# Substitutions in an antibody Fv against an archaeal cyclophilin-like protein

A surface that mixes exposed aromatic rings with charged groups sets a binder two tasks: it must cover the rings, and it must make up for the water it strips from the polar atoms beside them. The cyclophilin TM1367-like domain-containing protein from unclassified Candidatus Bathyarchaeota presented such a site, with tryptophans, tyrosines and prolines lying among arginines and glutamates. None of the antibodies described here was made or assayed; all structures and binding outcomes were computed.

Target sequence: MAEPKRIRFKFEGVGSVLVEVKEEWNPKTAKRILDSLPLTGRAMRWGDEVYFDVGLNINEENSRVDMEVGEVAFWPPGSAICLFFGRTPVSISDKPRAYSPVNPFGVVVEGLETLKKVRGGETVTVEKA

Starting Fv: VH: QVQLQESGPGLVKPSETLSLTCTVSGFNINLYPWHWVRQAPGKGLEWLGVIFHGGLTVYNTPFTSRLTISVDTSKNQFSLKLSSVTAADTAVYYCARSMDYYFDHWGQGTLVTVSS VL: EIVLTQSPDFQSVTPKEKVTITCRASQSIDLNLHWYQQKPDQSPKLLIKHAFLLESGIPSRFSGSGSGTDFTLTINSLEAEDAATYYCQQSDDVRFTFGQGTKLEIK

Predicted complex (target, then binder):
Amino acid sequence: MAEPKRIRFKFEGVGSVLVEVKEEWNPKTAKRILDSLPLTGRAMRWGDEVYFDVGLNINEENSRVDMEVGEVAFWPPGSAICLFFGRTPVSISDKPRAYSPVNPFGVVVEGLETLKKVRGGETVTVEKA
Amino acid sequence: QVQLQESGPGLVKPSETLSLTCTVSGFNINLYPWHWVRQAPGKGLEWLGVIFHGGLTVYNTPFTSRLTISVDTSKNQFSLKLSSVTAADTAVYYCARSMDYYFDHWGQGTLVTVSS
Amino acid sequence: EIVLTQSPDFQSVTPKEKVTITCRASQSIDLNLHWYQQKPDQSPKLLIKHAFLLESGIPSRFSGSGSGTDFTLTINSLEAEDAATYYCQQSDDVRFTFGQGTKLEIK
């Protein structure tokens, strides 16, 4: 069994977040993102979600709206990577909920507290760790 | 290309139910939240409500007792019903698609007049 | 409810001038603010998303700035076709709201 791949999100002026890729959840999505690294975007905040447009055109795969804290997903309508760490404005509980279906492809293994400090506007880069 | 088209009666009597349909073409209606927005003559835009994937609806607070938004996936349509209308409900009604939390596509709008 | 207050309500403007429209939110909305143009008898049209991102196909004379509670739409060199009503809209809450609108007329 190959070791799980990891990617690092660097939020300029804030810190880093380390994510373990879950290729089996959405293999087409995970492959496309990994093959496109490094990626750069501008962070946006929406409740306890940070997301950024990465300009990739990826279709819905094994998607859902109900998320767990620390899950990382691709959002097809926004061409964006989303990092969930708590309630969003559409949540019906303390768990994160996406605005519309997302393709989850990873989990935060380090830096969850860093996400709470991202307010929007920060440059984010994504690279292989 | 995504296109949205409102349809329904242009005249509704007071106390009756205003009913509109938005037909979506060029896209699967299940992929995005769908909204209704209205604009009274000479006035600003007023957000009415949204239907999300899975059928969850959220309505603007003044309308929670009168408004129903629903979707018919077999026809790729979503609809608005506003009960117990008065002259204050006279407006142009727009259906709209949200993408990344903003409205990137709007219907042409349809004027609904509430009058005896 | 998040209230958006635009200023001014109305402005008579001359072509080639720089025009500034503001939107103030009743609470911080981070960058969750979007701008629309509406010409008479037309549907609204998205101009600026996320406070500063220009929508594809919109002329570069339009720009947006601000964060938190205070936002600005700028038209750097006004053209006659820019006569319209402009709205801000917030998405920080599941219940979206619009500002009251700013009407620009050419003089």

Residues are numbered sequentially along each chain, not by an antibody convention. In the starting model, the heavy-chain complementarity-determining regions (CDRs) gathered around target Tyr99 and reached Tyr51, Trp75 and Pro77. The light chain lay along the target strand bearing Met44, Arg45 and Trp46. This Fv served as the first running best.

1. As a result of light-chain Asp30→Arg, the Fv gained predicted affinity for the target. The aspartate, in CDR-L1, had formed a salt bridge with target Arg119. The arginine instead packed against target Arg45, despite their like charges. Elsewhere, heavy-chain His53 picked up target Val65, and light-chain Val94 picked up target Pro89. Arginines can stack through their flat guanidinium groups, and the added packing may have outweighed both the repulsion and the lost ion pair. This variant became the running best.

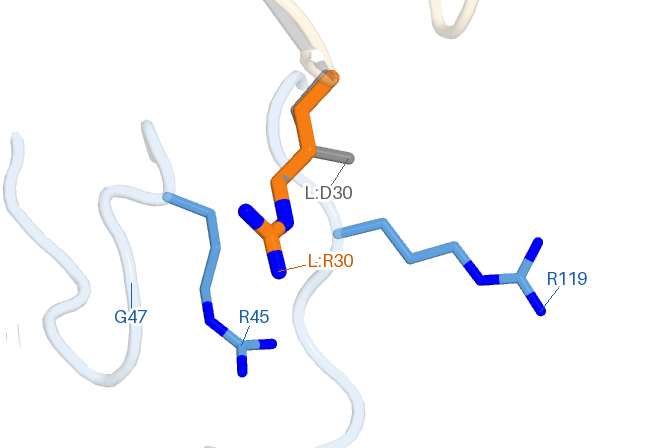
Light-chain Asp30→Arg, with the old side chain in gray, the new one in orange, and target Arg45, Gly47 and Arg119 in blue. Only one of the repeated predictions is pictured each time, with dashes for its possible hydrogen bonds; a bond that most other predictions lack is treated as absent in the text.

2. What heavy-chain Met99→Gly did to predicted binding, relative to the running best, was improve it. The methionine, in CDR-H3, had rested against target Pro77, whereas glycine only grazed target Trp75, Pro77 and Tyr99. The contacts alone did not explain the gain. Glycine permits backbone angles that other residues resist, so the loop may have settled more comfortably. The substitution was carried forward alongside light-chain Arg30.

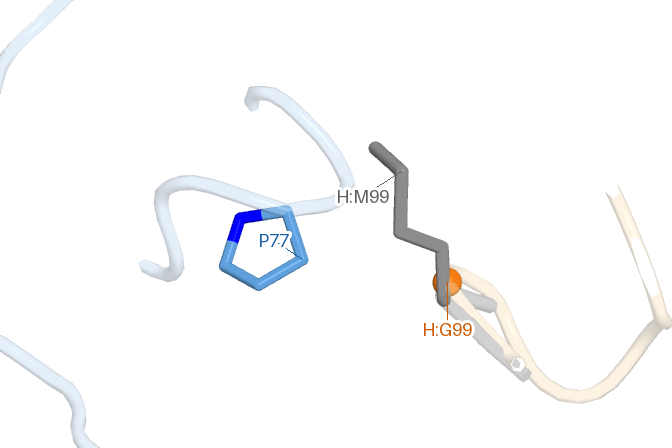
Heavy-chain Met99→Gly, shown with target Pro77.

3. With heavy-chain Tyr101→Trp in place, computed binding fell sharply. This CDR-H3 tyrosine had nestled among target Trp46, Tyr51, Trp75 and Tyr99. The tryptophan variant could not be placed reliably on the target, so its contacts were unknown. Although an aromatic cluster might seem to invite a larger ring, the rigid indole was plausibly the wrong shape for the space. Tyrosine was retained.

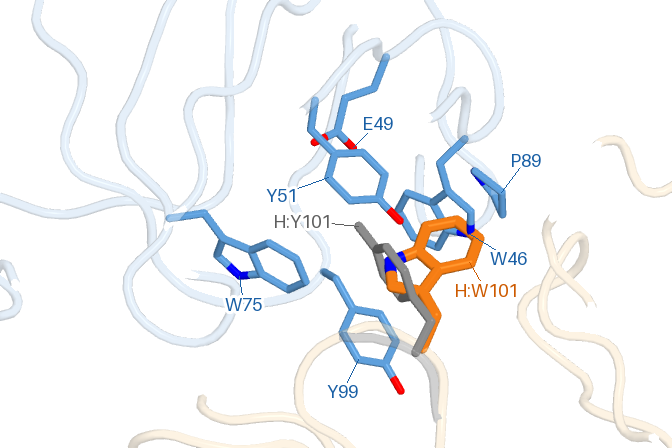
Heavy-chain Tyr101→Trp, laid onto the earlier design's pose, with target Trp46, Glu49, Tyr51, Trp75 and Tyr99.

4. For light-chain Asn32→Met, predicted binding deteriorated greatly relative to the running best. The asparagine, in CDR-L1, had made a hydrogen bond to the backbone of target Arg45. Methionine gave this up and lay against target Trp46, while light-chain His50 gained a hydrogen bond to target Tyr51. Covering a backbone polar group without supplying a partner is costly, which may be why the new contacts did not compensate. The variant was set aside.

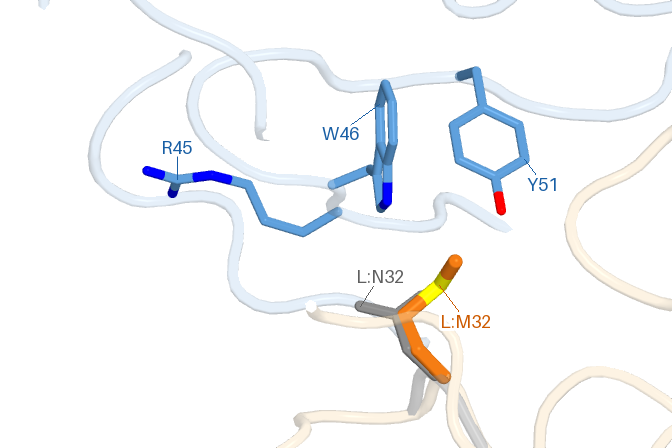
Light-chain Asn32→Met, shown with target Arg45, Trp46 and Tyr51.

5. When heavy-chain Tyr101→Gly was modeled, the complex was strongly destabilized. The substitution removed the whole side chain that had met target Trp46, Tyr51, Trp75 and Tyr99, and no dependable binding geometry emerged. The aromatic cluster probably needed something to pack against, and another glycine close to heavy-chain Gly99 may also have left CDR-H3 too flexible. The running best stood.

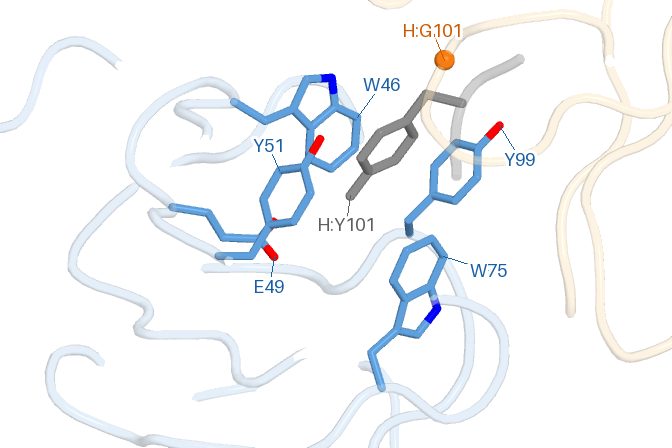
Heavy-chain Tyr101→Gly, shown with target Trp46, Glu49, Tyr51, Trp75 and Tyr99.

6. As a result of light-chain Asn32→Phe, much predicted affinity was lost. The ring could not reproduce the asparagine's hydrogen bond and only brushed target Arg45 and Tyr51. Light-chain Arg30 took over bonding to the Arg45 backbone and lost its close like-charge contact. Farther away, heavy-chain His35 lost its hydrogen bond to target Tyr99, heavy-chain His53 traded packing on target Pro101 for a backbone hydrogen bond to target Arg97, and heavy-chain Asp100 reached target Pro77. Taken with the methionine result, this suggested that the position suited a small polar amide better than a larger hydrophobic group. Asparagine was kept.

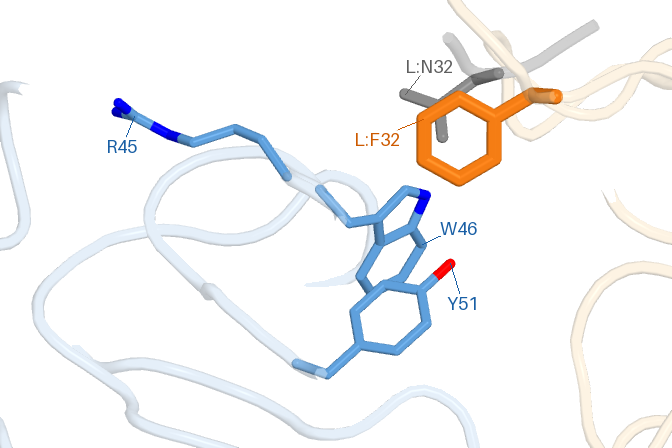
Light-chain Asn32→Phe, shown with target Arg45, Trp46 and Tyr51.

7. What heavy-chain Tyr101→Pro did to predicted binding was essentially nothing. Proline kept the tyrosine's contacts with target Trp46 and Tyr99 but gave up those with Tyr51 and Trp75. An aromatic side chain was thus dispensable in the model. Unlike glycine, proline offers a compact hydrocarbon surface and restrains the backbone, which may have offset its shorter reach. The substitution was not carried forward.

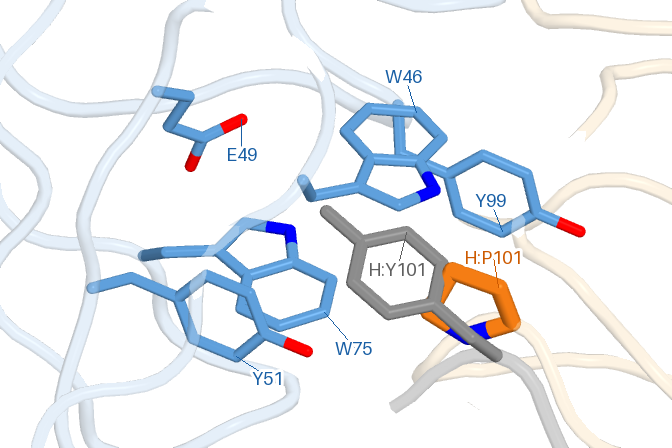
Heavy-chain Tyr101→Pro, shown with target Trp46, Glu49, Tyr51, Trp75 and Tyr99.

8. With heavy-chain Pro33→Glu in place, modeled binding fell steeply. The proline, in CDR-H1, had lain against target Tyr99, a favorable kind of pairing between ring hydrogens and an aromatic group. The glutamate variant gave no trustworthy arrangement of the complex. Lost packing, a looser loop and the cost of burying a carboxylate were all possible causes. Proline stayed.

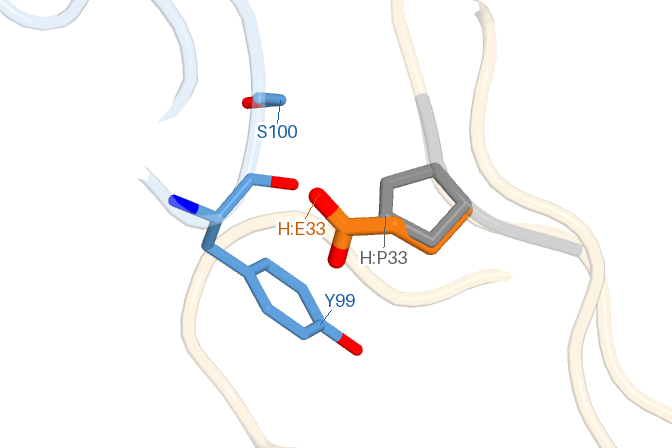
Heavy-chain Pro33→Glu, laid onto the earlier design's pose, with target Tyr99 and Ser100.

9. For light-chain Asp93→Met, computed binding deteriorated severely relative to the running best. The aspartate, in CDR-L3, had made only glancing contact with target Pro89, and the position of the variant on the target was uncertain. So slight a contact did not account for so large a loss. The carboxylate may have mattered through loop conformation or longer-range electrostatics. The running best was unchanged.

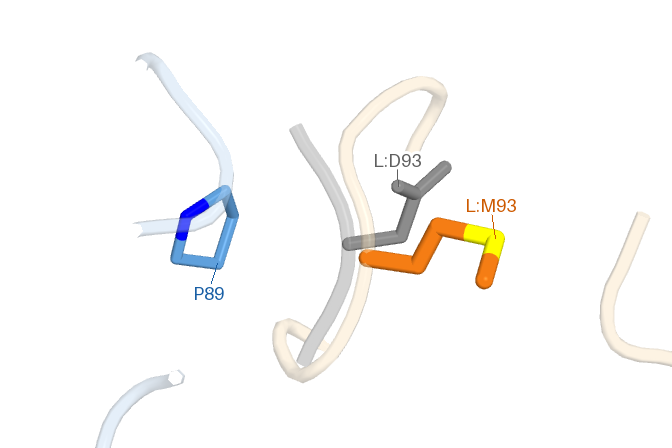
Light-chain Asp93→Met, laid onto the earlier design's pose, with target Pro89.

10. When heavy-chain Tyr101→Arg was modeled, the complex was stabilized. Arginine preserved the packing against target Trp46, Tyr51 and Tyr99, let go of Trp75, and added a salt bridge to target Glu49. Heavy-chain Asp100 gained packing against target Tyr51, while heavy-chain His35 lost its hydrogen bond to target Tyr99. A flexible chain ending in a flat cation can lie against aromatic rings and still reach a carboxylate. That combination, which no other residue tried here offered, probably explained the gain. Arg101 joined heavy-chain Gly99 and light-chain Arg30 in the running best.

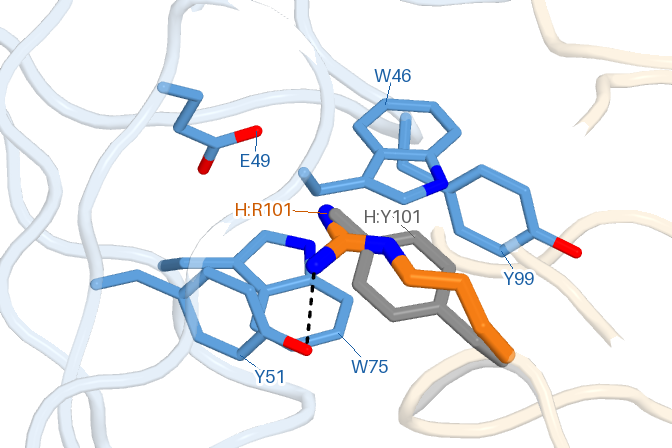
Heavy-chain Tyr101→Arg, shown with target Trp46, Glu49, Tyr51, Trp75 and Tyr99.

11. As a result of heavy-chain Tyr32→Phe, predicted affinity was neither appreciably gained nor lost. Either ring at this CDR-H1 position sat against target Pro77, suggesting that the hydroxyl contributed little. Neighboring heavy-chain Leu31 lost its packing against target Glu60 without evident net cost. Tyrosine was retained.

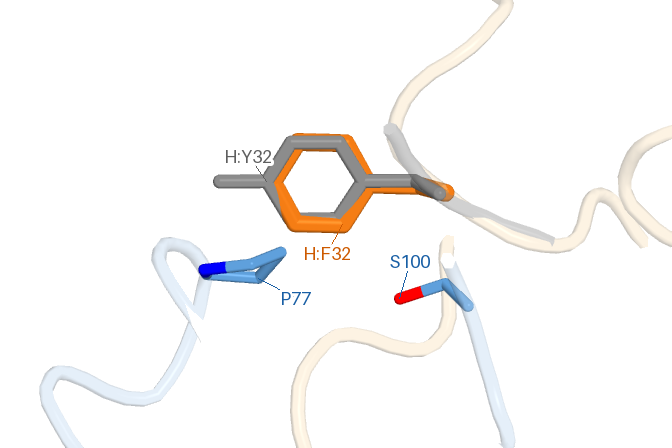
Heavy-chain Tyr32→Phe, shown with target Pro77 and Ser100.

12. The heavy-chain Leu31→Phe variant did almost nothing to computed binding. The leucine, also in CDR-H1, had leaned on target Glu60 and made a backbone hydrogen bond to target Ser100. Phenylalanine kept the first contact but not the second, so that bond was apparently either minor or compensated. Leucine remained in the running best.

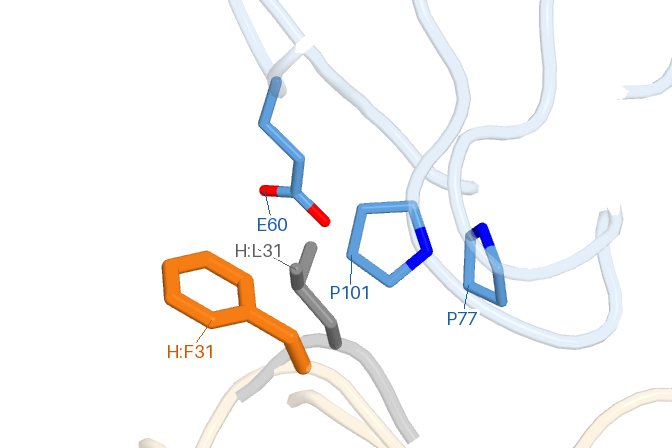
Heavy-chain Leu31→Phe, shown with target Glu60, Pro77 and Pro101.

13. With heavy-chain Asn28→Gly in place, predicted binding stayed about level. This CDR-H1 asparagine had only skimmed target Glu60, and glycine made no persistent contact with the target. A side chain at the rim presumably had little to lose. The substitution was not kept.

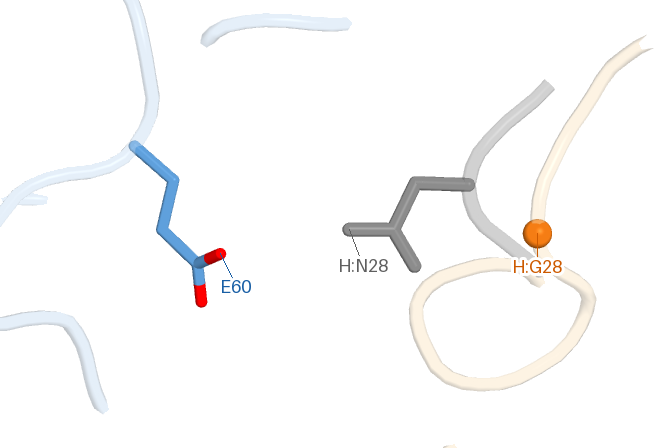
Heavy-chain Asn28→Gly, shown with target Glu60.

14. For light-chain Asp93→Glu, modeled binding persisted essentially unchanged relative to the running best. Glutamate, like aspartate, scarcely reached target Pro89. Set beside the large predicted loss with methionine, this suggested that negative charge or polarity mattered more here than side-chain length, although no target contact showed why. Aspartate was retained.

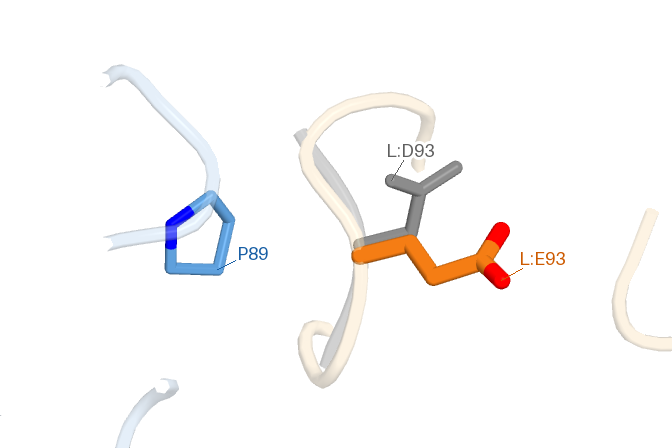
Light-chain Asp93→Glu, shown with target Pro89.

The best design overall was variant 10, which combined light-chain Asp30→Arg with heavy-chain Met99→Gly and Tyr101→Arg. It ranked far above the starting Fv in predicted binding, and its interface was modeled with confidence.

Final Fv: VH: QVQLQESGPGLVKPSETLSLTCTVSGFNINLYPWHWVRQAPGKGLEWLGVIFHGGLTVYNTPFTSRLTISVDTSKNQFSLKLSSVTAADTAVYYCARSGDRYFDHWGQGTLVTVSS VL: EIVLTQSPDFQSVTPKEKVTITCRASQSIRLNLHWYQQKPDQSPKLLIKHAFLLESGIPSRFSGSGSGTDFTLTINSLEAEDAATYYCQQSDDVRFTFGQGTKLEIK

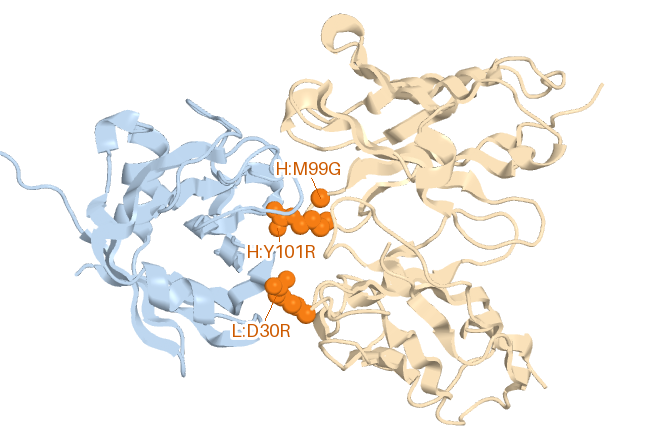
The whole final complex, with the target in pale blue, the Fv in pale orange, and the side chains that differ from the start as orange spheres.

For this target, the predictions favored an interface built around its aromatic cluster. Heavy-chain position 101 did best with arginine, which packed against target Trp46, Tyr51 and Tyr99 while pairing with Glu49; tyrosine and proline came next. Target Tyr99 was also covered by heavy-chain Pro33 and Phe52 and hydrogen-bonded by heavy-chain Ser98. Further hydrogen bonds joined heavy-chain Asp100 to target Tyr51, the backbone of light-chain Ser91 to target Trp46, and light-chain Asn32 to the backbone of target Arg45. Of these supporting residues, only Pro33 and Asn32 were varied, and both were strongly preferred to their replacements.

The predictions also favored glycine over methionine at heavy-chain 99, arginine over aspartate at light-chain 30, and an acidic residue at light-chain 93, while the substitutions at heavy-chain 28, 31 and 32 made little difference. They argued against tryptophan or glycine at heavy-chain 101, glutamate at heavy-chain 33, large hydrophobic side chains at light-chain 32, and methionine at light-chain 93.